Reshaping a nanobody against archaeal ribosomal protein uL24

The starting design is a 114-residue nanobody that sets its three CDR loops against a helix and nearby loops of uL24, a protein of the archaeal large ribosomal subunit. Every structure and binding effect described here is a computed prediction, not a measurement.

Target: MPLTVSKQPRKQRKALYKAPHHKARKLLSAHLDEALLLKYDRRSMTVVVGDTVKVLRGSFKGHTGKVAEVDVKARSVTVEGITNLKADGTKVPRGVDASNLVITKLNLADPYRREKLVKTAKVEDRKELLAELARQGEKDKKALEESRKAEEEEREKKRLEREAEEAEEEEP

Starting nanobody: QVQLVESGGGLVQAEGSLRLSCLVSGDVDFNVLLGWYRQAPGKQREFVARIYNPKATLYADSVRGRFTISKDNSKKTLYLQMGSLQPEDTAVYYCRLRGDEVYWGQGTQVTVSS

Co-folded model of the target and the binder:
């Protein structure tokens, strides 16, 4: 016979207060796609730069790209290939609300994230899974460093080009 | 109250087949992550299969191709069709539901004789 649980309001209030309030205030999460959800036994994960996401709704529905920036205060991320066109023709990144995204590939550069994923996957051989994730994580870390270096080089090139143009214009 | 009750276990000869069922009762959403796990004597509980929907399934390497996980939302029942059974598949099999909380069944014994 099922035991009647709640003649006591304290049990009901305890269930209501179990969720940590600080997570929603500090971190930005998105749902995992079905393959990741199954593999890691989780519905969502904190979004980080380098994650691959798919837009689920809106004018960019169906677009897949890597997360370029995460804006926790705005509850949004910027995704490669999603831009606004300014009046002067310049393309700038456009924020996409995290609730409109699903993560399709995780960036594994962060060893803490790898540990968290292994813990929830609940597979027989946690050491083998962790080693597999670490190998992919090194590739992801290298890819992030290369992207950052390429951005730095492009900024420096544009700075030098601007300085050269300004010197030509300032002839006595 | 949520209860998970497994059935369909038993003794079977090697290369035989069994179909496990897990009936879920209580007020719970069945559009959640469901799975089968097993524990052999002296070993840790291990993952066997997970399902989210008919096109979203995952299997342990040791059972891929031999086992099929499925579910019936209207009957709130999770299934595991086990084929080509070997003595190494001998274990207590548990169903698991992961919604807002995690629920386990009490397990059903599967014994595969050589």
């Amino acid at each position: 016979m099922p035991l009647t649980v709640s003649k006591q309001p304290r049990k009901q209030r305890k269930a209501l207060y179990k969720a940590p309030h600080h997570k929603a205030r500090k971190l930005l999460s998105a749902h995992l796609d079905e393959a990741l959800l199954l593999k890691y036994d989780r519905r969502s994960m904190t979004v980080v730069v380098g994650d691959t996401v798919k837009v689920l709704r809106g004018s960019f529905k169906g677009h897949t790209g890597k997360v370029a920036e995460v804006d926790v205060k705005a509850r949004s991320v910027t995704v490669e290939g999603i831009t606004n066109l300014k009046a002067d023709g310049t393309k700038v990144p456009r924020g996409v609300d995290a609730s409109n995204l699903v993560i399709t590939k995780l960036n594994l550069a962060d060893p803490y994230r790898r540990e968290k994923l292994v813990k929830t996957a609940k597979v027989e051989d946690r050491k083998e899974l962790l080693a597999e994730l670490a190998r992919q994580g090194e590739k992801d870390k290298k890819a992030l460093e290369e992207s950052r270096k390429a951005e730095e080089e492009e900024r420096e090139k544009k700075r030098l080009e601007r300085e050269a143009e300004e010197a030509e214009e300032e002839e006595p | 109250q949520v209860q998970l009750v497994e059935s369909g276990g038993g003794l079977v000869q090697a290369e035989g087949s069994l179909r496990l069922s897990c009936l879920v009762s209580g007020d719970v959403d069945f559009n959640v992550l469901l799975g089968w796990y097993r524990q052999a004597p002296g070993k840790q509980r291990e993952f066997v299969a997970r399902i989210y929907n008919p096109k979203a399934t995952l299997y342990a390497d040791s059972v891929r191709g031999r086992f099929t996980i499925s579910k019936d939302n209207s009957k709130k029942t999770l299934y595991l069709q086990m084929g080509s059974l070997q003595p190494e598949d001998t274990a207590v099999y548990y169903c698991r539901l992961r919604g807002d909380e995690v629920y386990w069944g009490q397990g059903t014994q599967v014994t595969v004789s050589s």

Numbering runs sequentially along each chain, not by an antibody scheme. The nanobody's L33, Y52 and L58 gather around a hydrophobic patch formed by target L37 and L38, while its R50, R96 and R98 surround target D41.

The first mutant is Y52N, in CDR2, where the tyrosine rests against target E34, L37 and L38. Can it out-bind the starting design in the model? No, it falls short. No reliable pose emerges, perhaps because a small, polar asparagine covers the target's leucines poorly.

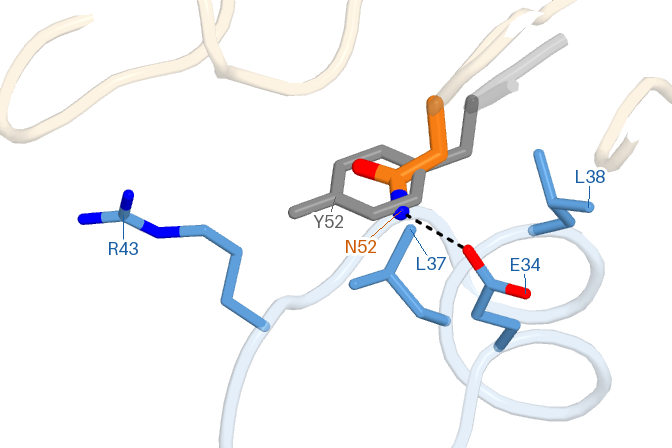
Y52N beside target E34, L37, L38 and R43, with the old side chain gray, the new one orange and target residues blue. In every panel, a dashed line is a polar contact in that particular model; the discussion ignores those that don't recur across predictions.

In CDR3, R96 forms a salt bridge with target D41 and sits near the like charge of target K122. Does R96H tighten or loosen the modelled complex? It loosens it greatly, leaving the pose uncertain. Histidine is shorter and mostly neutral, so it probably cannot maintain the bridge.

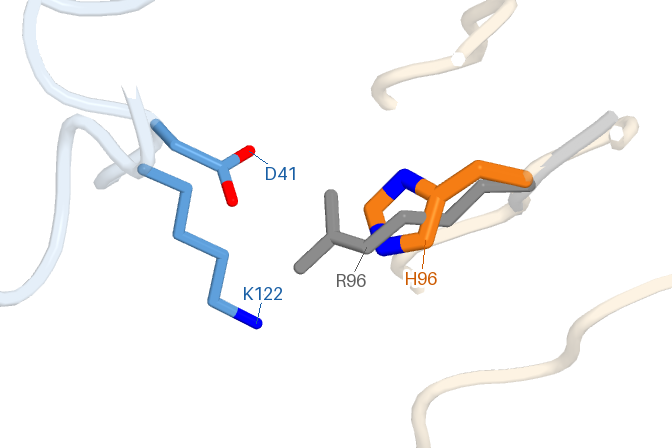
R96H laid onto the earlier pose, with target D41 and K122.

In CDR2, R50 hydrogen-bonds to the target backbone at L38 and A121 and leans on L38 and D41. Is R50M bad news for predicted binding? Yes, very bad news. The model cannot place this mutant with confidence. Methionine keeps much of the length, but the missing charge and hydrogen bonds likely matter more.

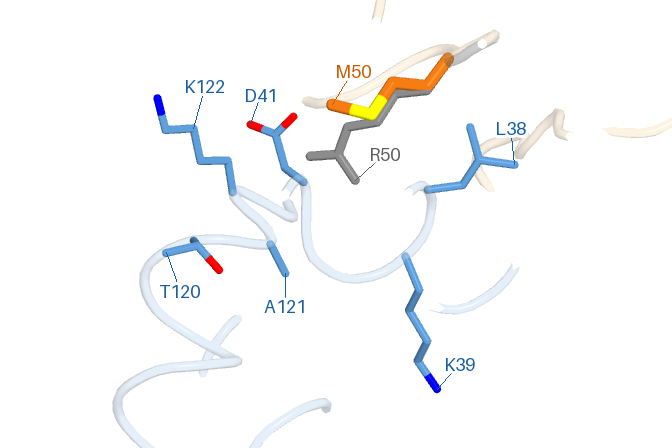
R50M laid onto the earlier pose, near target L38, D41 and A121.

L33W enlarges the CDR1 leucine that nestles against target L37, L38 and D41. Is this mutant expected to out-bind the starting design? No, it falls far short, with no dependable pose. Tryptophan may simply be too bulky for the space.

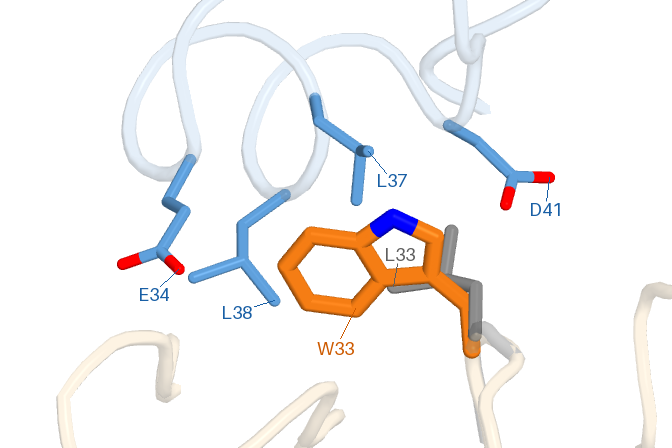
L33W laid onto the earlier pose, with target E34, L37, L38 and D41.

L33F puts a single ring in place of the same leucine, beside target L37, L38 and D41. Does the computed complex tighten or loosen? It loosens sharply, and its arrangement becomes unclear. Hydrophobicity alone seems insufficient, as a flat ring fills space differently from a branched leucine.

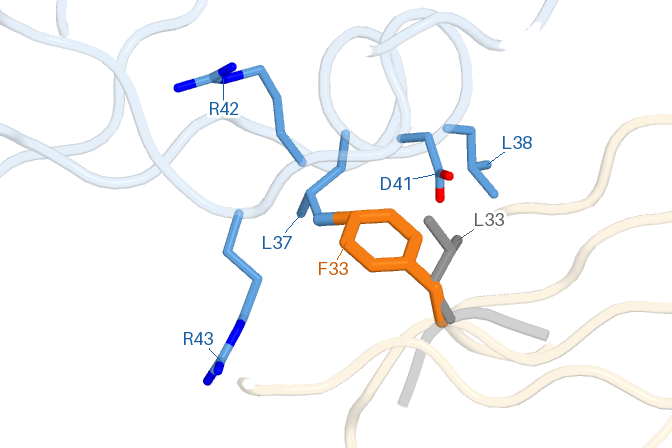
L33F with target L37, L38, D41, R42 and R43.

L33D brings a charge to that contact with target L37, L38 and D41. Is that bad news for binding in the model? Yes, the mutant fares far worse and has no trustworthy pose. A carboxylate would plausibly be costly to bury against leucines and be repelled by the target's aspartate.

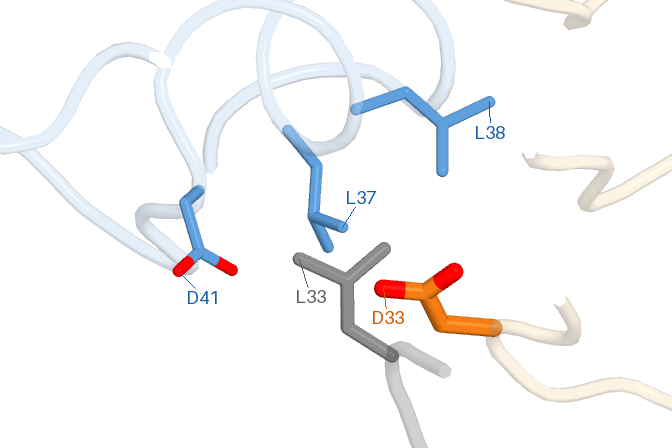
L33D with target L37, L38 and D41.

R50N swaps the arginine that reaches the backbone of target L38 and A121 for a short amide. Can it beat the starting design's predicted binding? No, it trails by a wide margin, and its placement is uncertain. Asparagine can donate hydrogen bonds, but probably not across that distance.

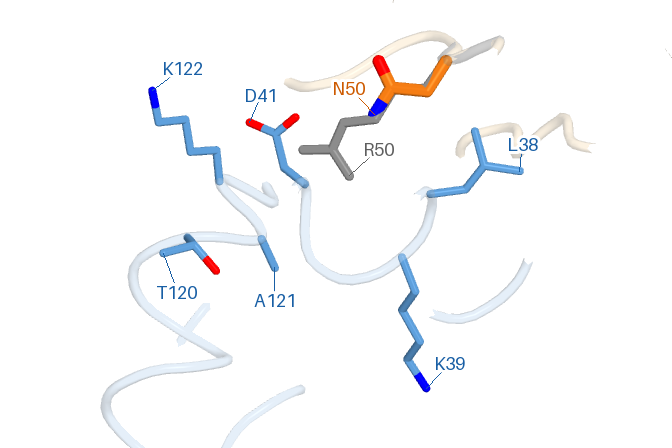
R50N laid onto the earlier pose, near target L38, D41 and A121.

L33G removes the side chain lying against target L37, L38 and D41. Does this tighten or loosen the modelled complex? It loosens it severely, with no clear pose remaining. Glycine likely leaves a hollow and may make CDR1 more flexible.

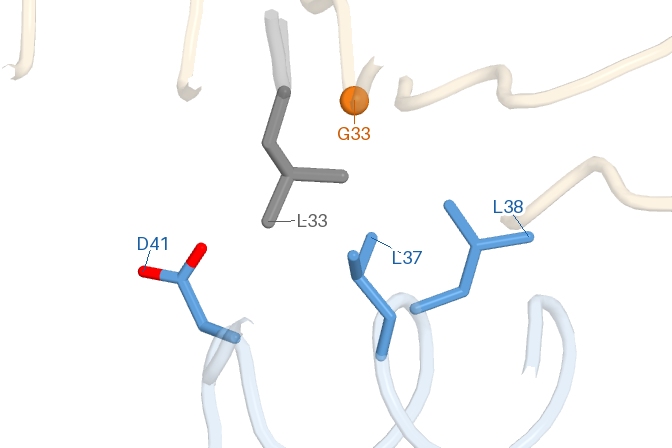
L33G with target L37, L38 and D41.

R50S leaves a small hydroxyl where arginine bonds to the backbone of target L38 and A121. Is it bad news for predicted affinity? Yes, the loss is large, and the model finds no convincing fit. Like methionine and asparagine, serine lacks the long reach to a charged tip that this position appears to need.

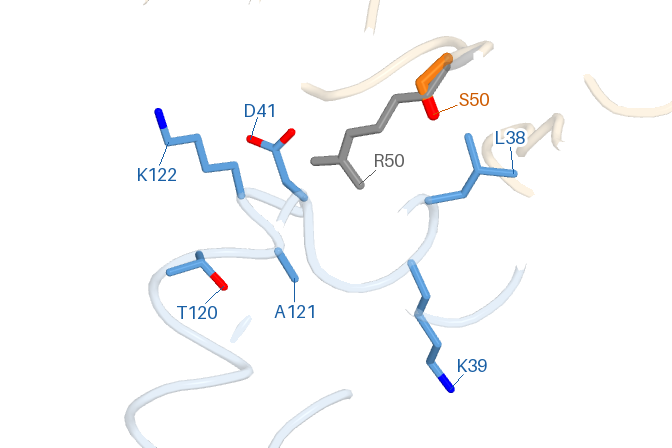
R50S laid onto the earlier pose, near target L38, D41 and A121.

In CDR2, A56 only grazes target E34 and L38. Can A56V out-bind the starting design in the calculation? No, it falls well short. There is no reliable pose to explain why, though valine's branching next to the backbone might strain the loop.

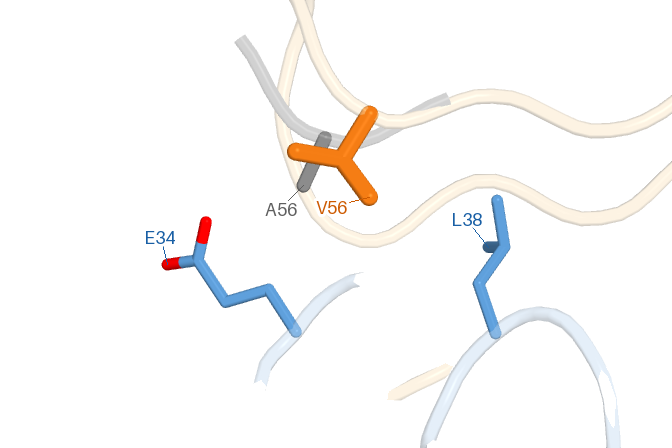
A56V with target E34 and L38.

A56L puts a longer side chain at the same glancing contact with target E34 and L38. Does the predicted complex tighten or loosen? It tightens, and the mutation is carried forward. The leucine settles against target E34 and A35. Elsewhere, nanobody R98 and D100 gain salt bridges with target D41 and R43, respectively.

There are costs: nanobody N53 loses its hydrogen bond to target E34, nanobody R50 stops leaning on target D41, and nanobody D61 nears the like charge of target E128. Leucine branches farther from the backbone than valine, which may let it reach the helix without crowding its own loop.

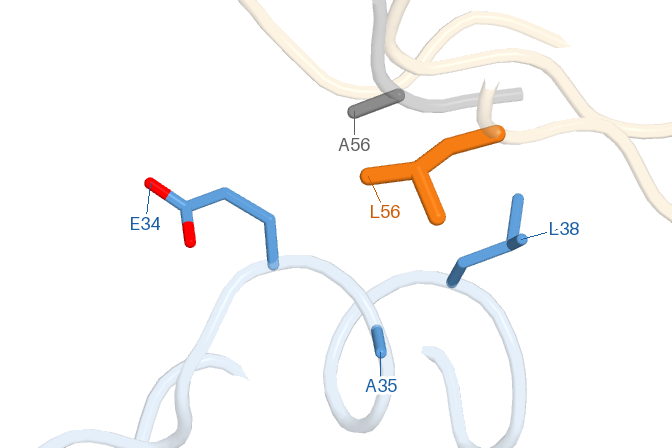
A56L with target E34, A35 and L38.

L56F replaces that new leucine, resting on target E34 and A35, with an aromatic ring. Is this bad news for modelled binding? Yes, it is far worse than the best design so far. The ring touches the same residues, and nanobody R50 regains target D41, but framework F47 loses contact with target V123 and D61 moves away from target E128. The bulkier ring may shift the whole nanobody, though these contacts hardly explain so large a drop.

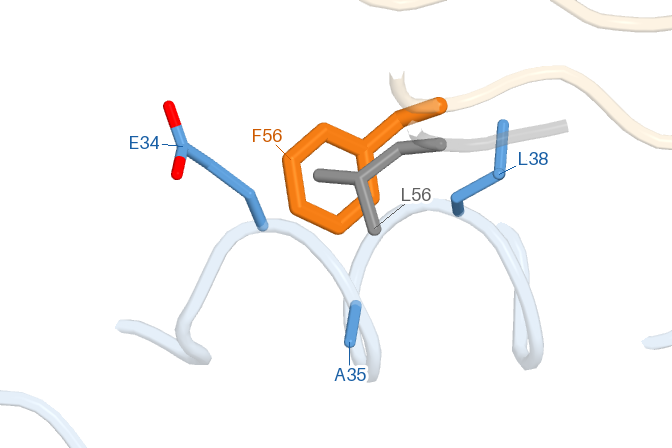
L56F with target E34, A35 and L38.

In the best design so far, CDR2's L58 lies against target L38. Can the L58A mutant bind better in the model? No, it falls far behind and lacks a credible pose. Alanine probably leaves part of the hydrophobic patch uncovered.

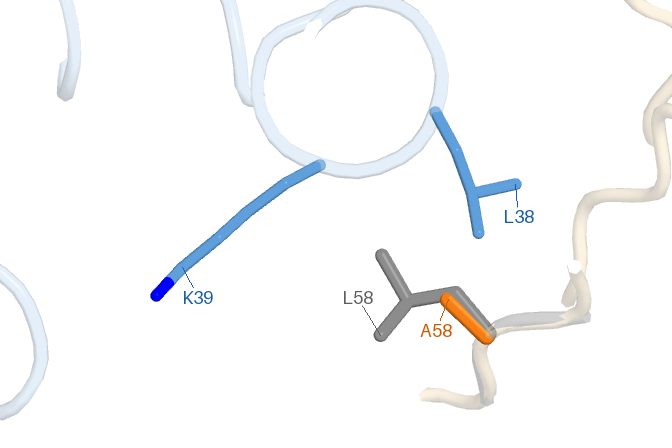
L58A laid onto the earlier pose, with target L38 and K39.

D100Q neutralizes the CDR3 aspartate that pairs with target R43. Does it tighten or loosen the computed complex? It loosens it greatly, putting the pose in doubt. Glutamine can hydrogen-bond but cannot form a salt bridge, which suggests that the charge matters.

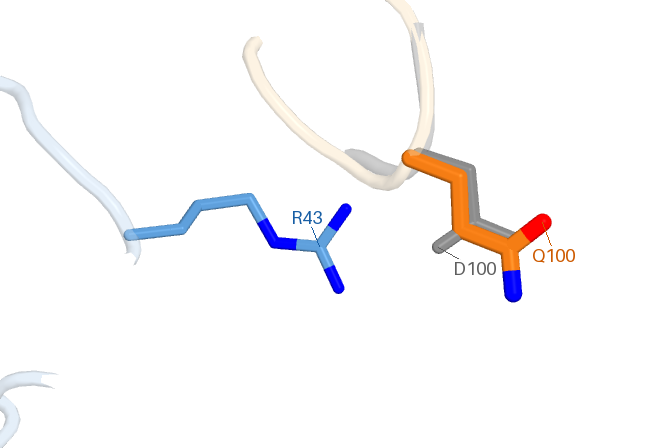
D100Q laid onto the earlier pose, with target R43.

With A56L in place, nanobody Y52 contacts target E34 and L37. Is Y52L bad news for predicted binding? No, it is good news, and this becomes the best design so far. Leucine keeps both partners, and the framework becomes more involved: its Y37 hydrogen-bonds to target D41 and meets target K122, and its R38 forms a salt bridge with target E124.

Nanobody L56 loses touch with target A35, but nanobody D61 and R96 escape the like charges of target E128 and K122. A compact hydrophobic residue may let the nanobody seat better while preserving packing that asparagine could not supply.

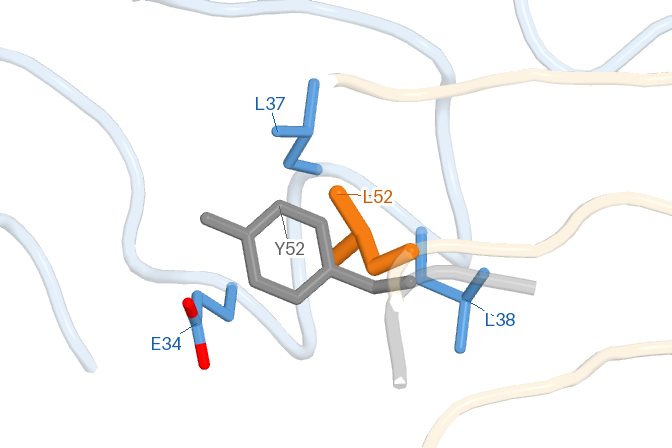
Y52L with target E34, L37 and L38.

R96K changes the CDR3 residue bridging to target D41 but keeps its charge. Is this mutant predicted to out-bind the best design so far? Yes, it is, and the mutation stays. The salt bridge persists and no other contacts change, so they do not explain the gain. Together with the histidine result, it suggests a need for a positive charge on a long side chain.

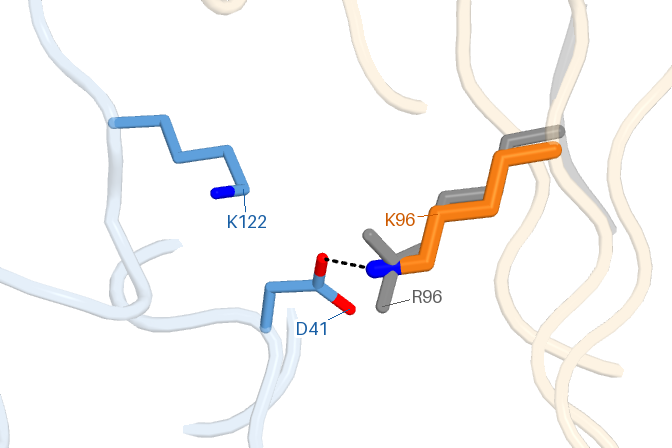
R96K with target D41 and K122.

L52Y restores the original tyrosine where leucine now touches target E34 and L37. Does the modelled complex tighten or loosen? It loosens sharply, with no dependable pose, so leucine stays. The ring tolerated earlier may no longer fit the way the nanobody now sits.

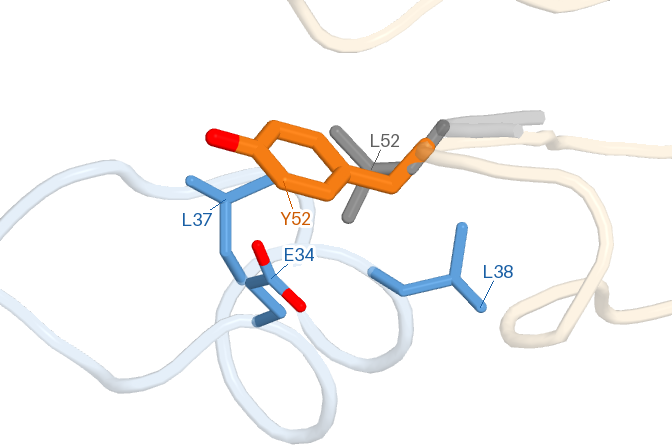
L52Y with target E34, L37 and L38.

The best design overall carries Y52L, A56L and R96K. It is predicted to bind far better than the starting design, and its interface is modelled with confidence.

Final nanobody: QVQLVESGGGLVQAEGSLRLSCLVSGDVDFNVLLGWYRQAPGKQREFVARILNPKLTLYADSVRGRFTISKDNSKKTLYLQMGSLQPEDTAVYYCKLRGDEVYWGQGTQVTVSS

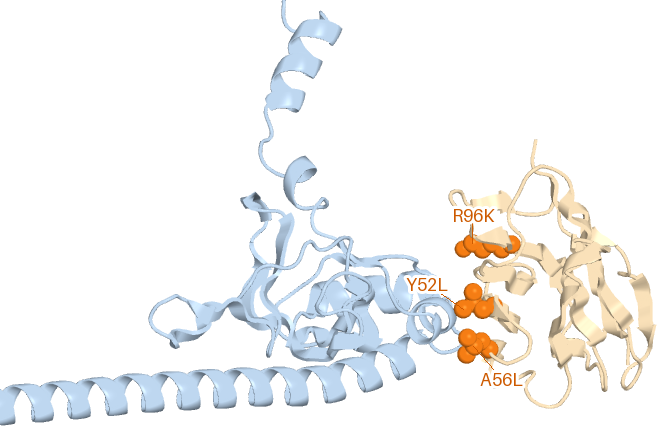
The final complex, with the target pale blue, the nanobody pale orange and side chains that differ from the start as orange spheres.

Along the target helix from E34 to L38, the predictions favor leucines at nanobody positions 33, 52, 56 and 58. Around the adjoining loop they favor charge: nanobody K96 and R98 pair with target D41, nanobody D100 pairs with target R43, and nanobody R50 reaches the target backbone at L38, K39 and A121. Framework residues, including Y37, R38, Q44, F47 and S62, add contacts with target K122, E124 and R126, though no mutant tests them directly.

The predictions argue against aromatic rings at nanobody positions 33, 52 and 56, aspartate or glycine at 33, asparagine at 52, valine at 56 and alanine at 58. They also disfavor giving up the charge at 50, 96 or 100. In the model, this target wants medium-sized hydrophobic side chains on its helix and complementary charges that can reach the loop beside it.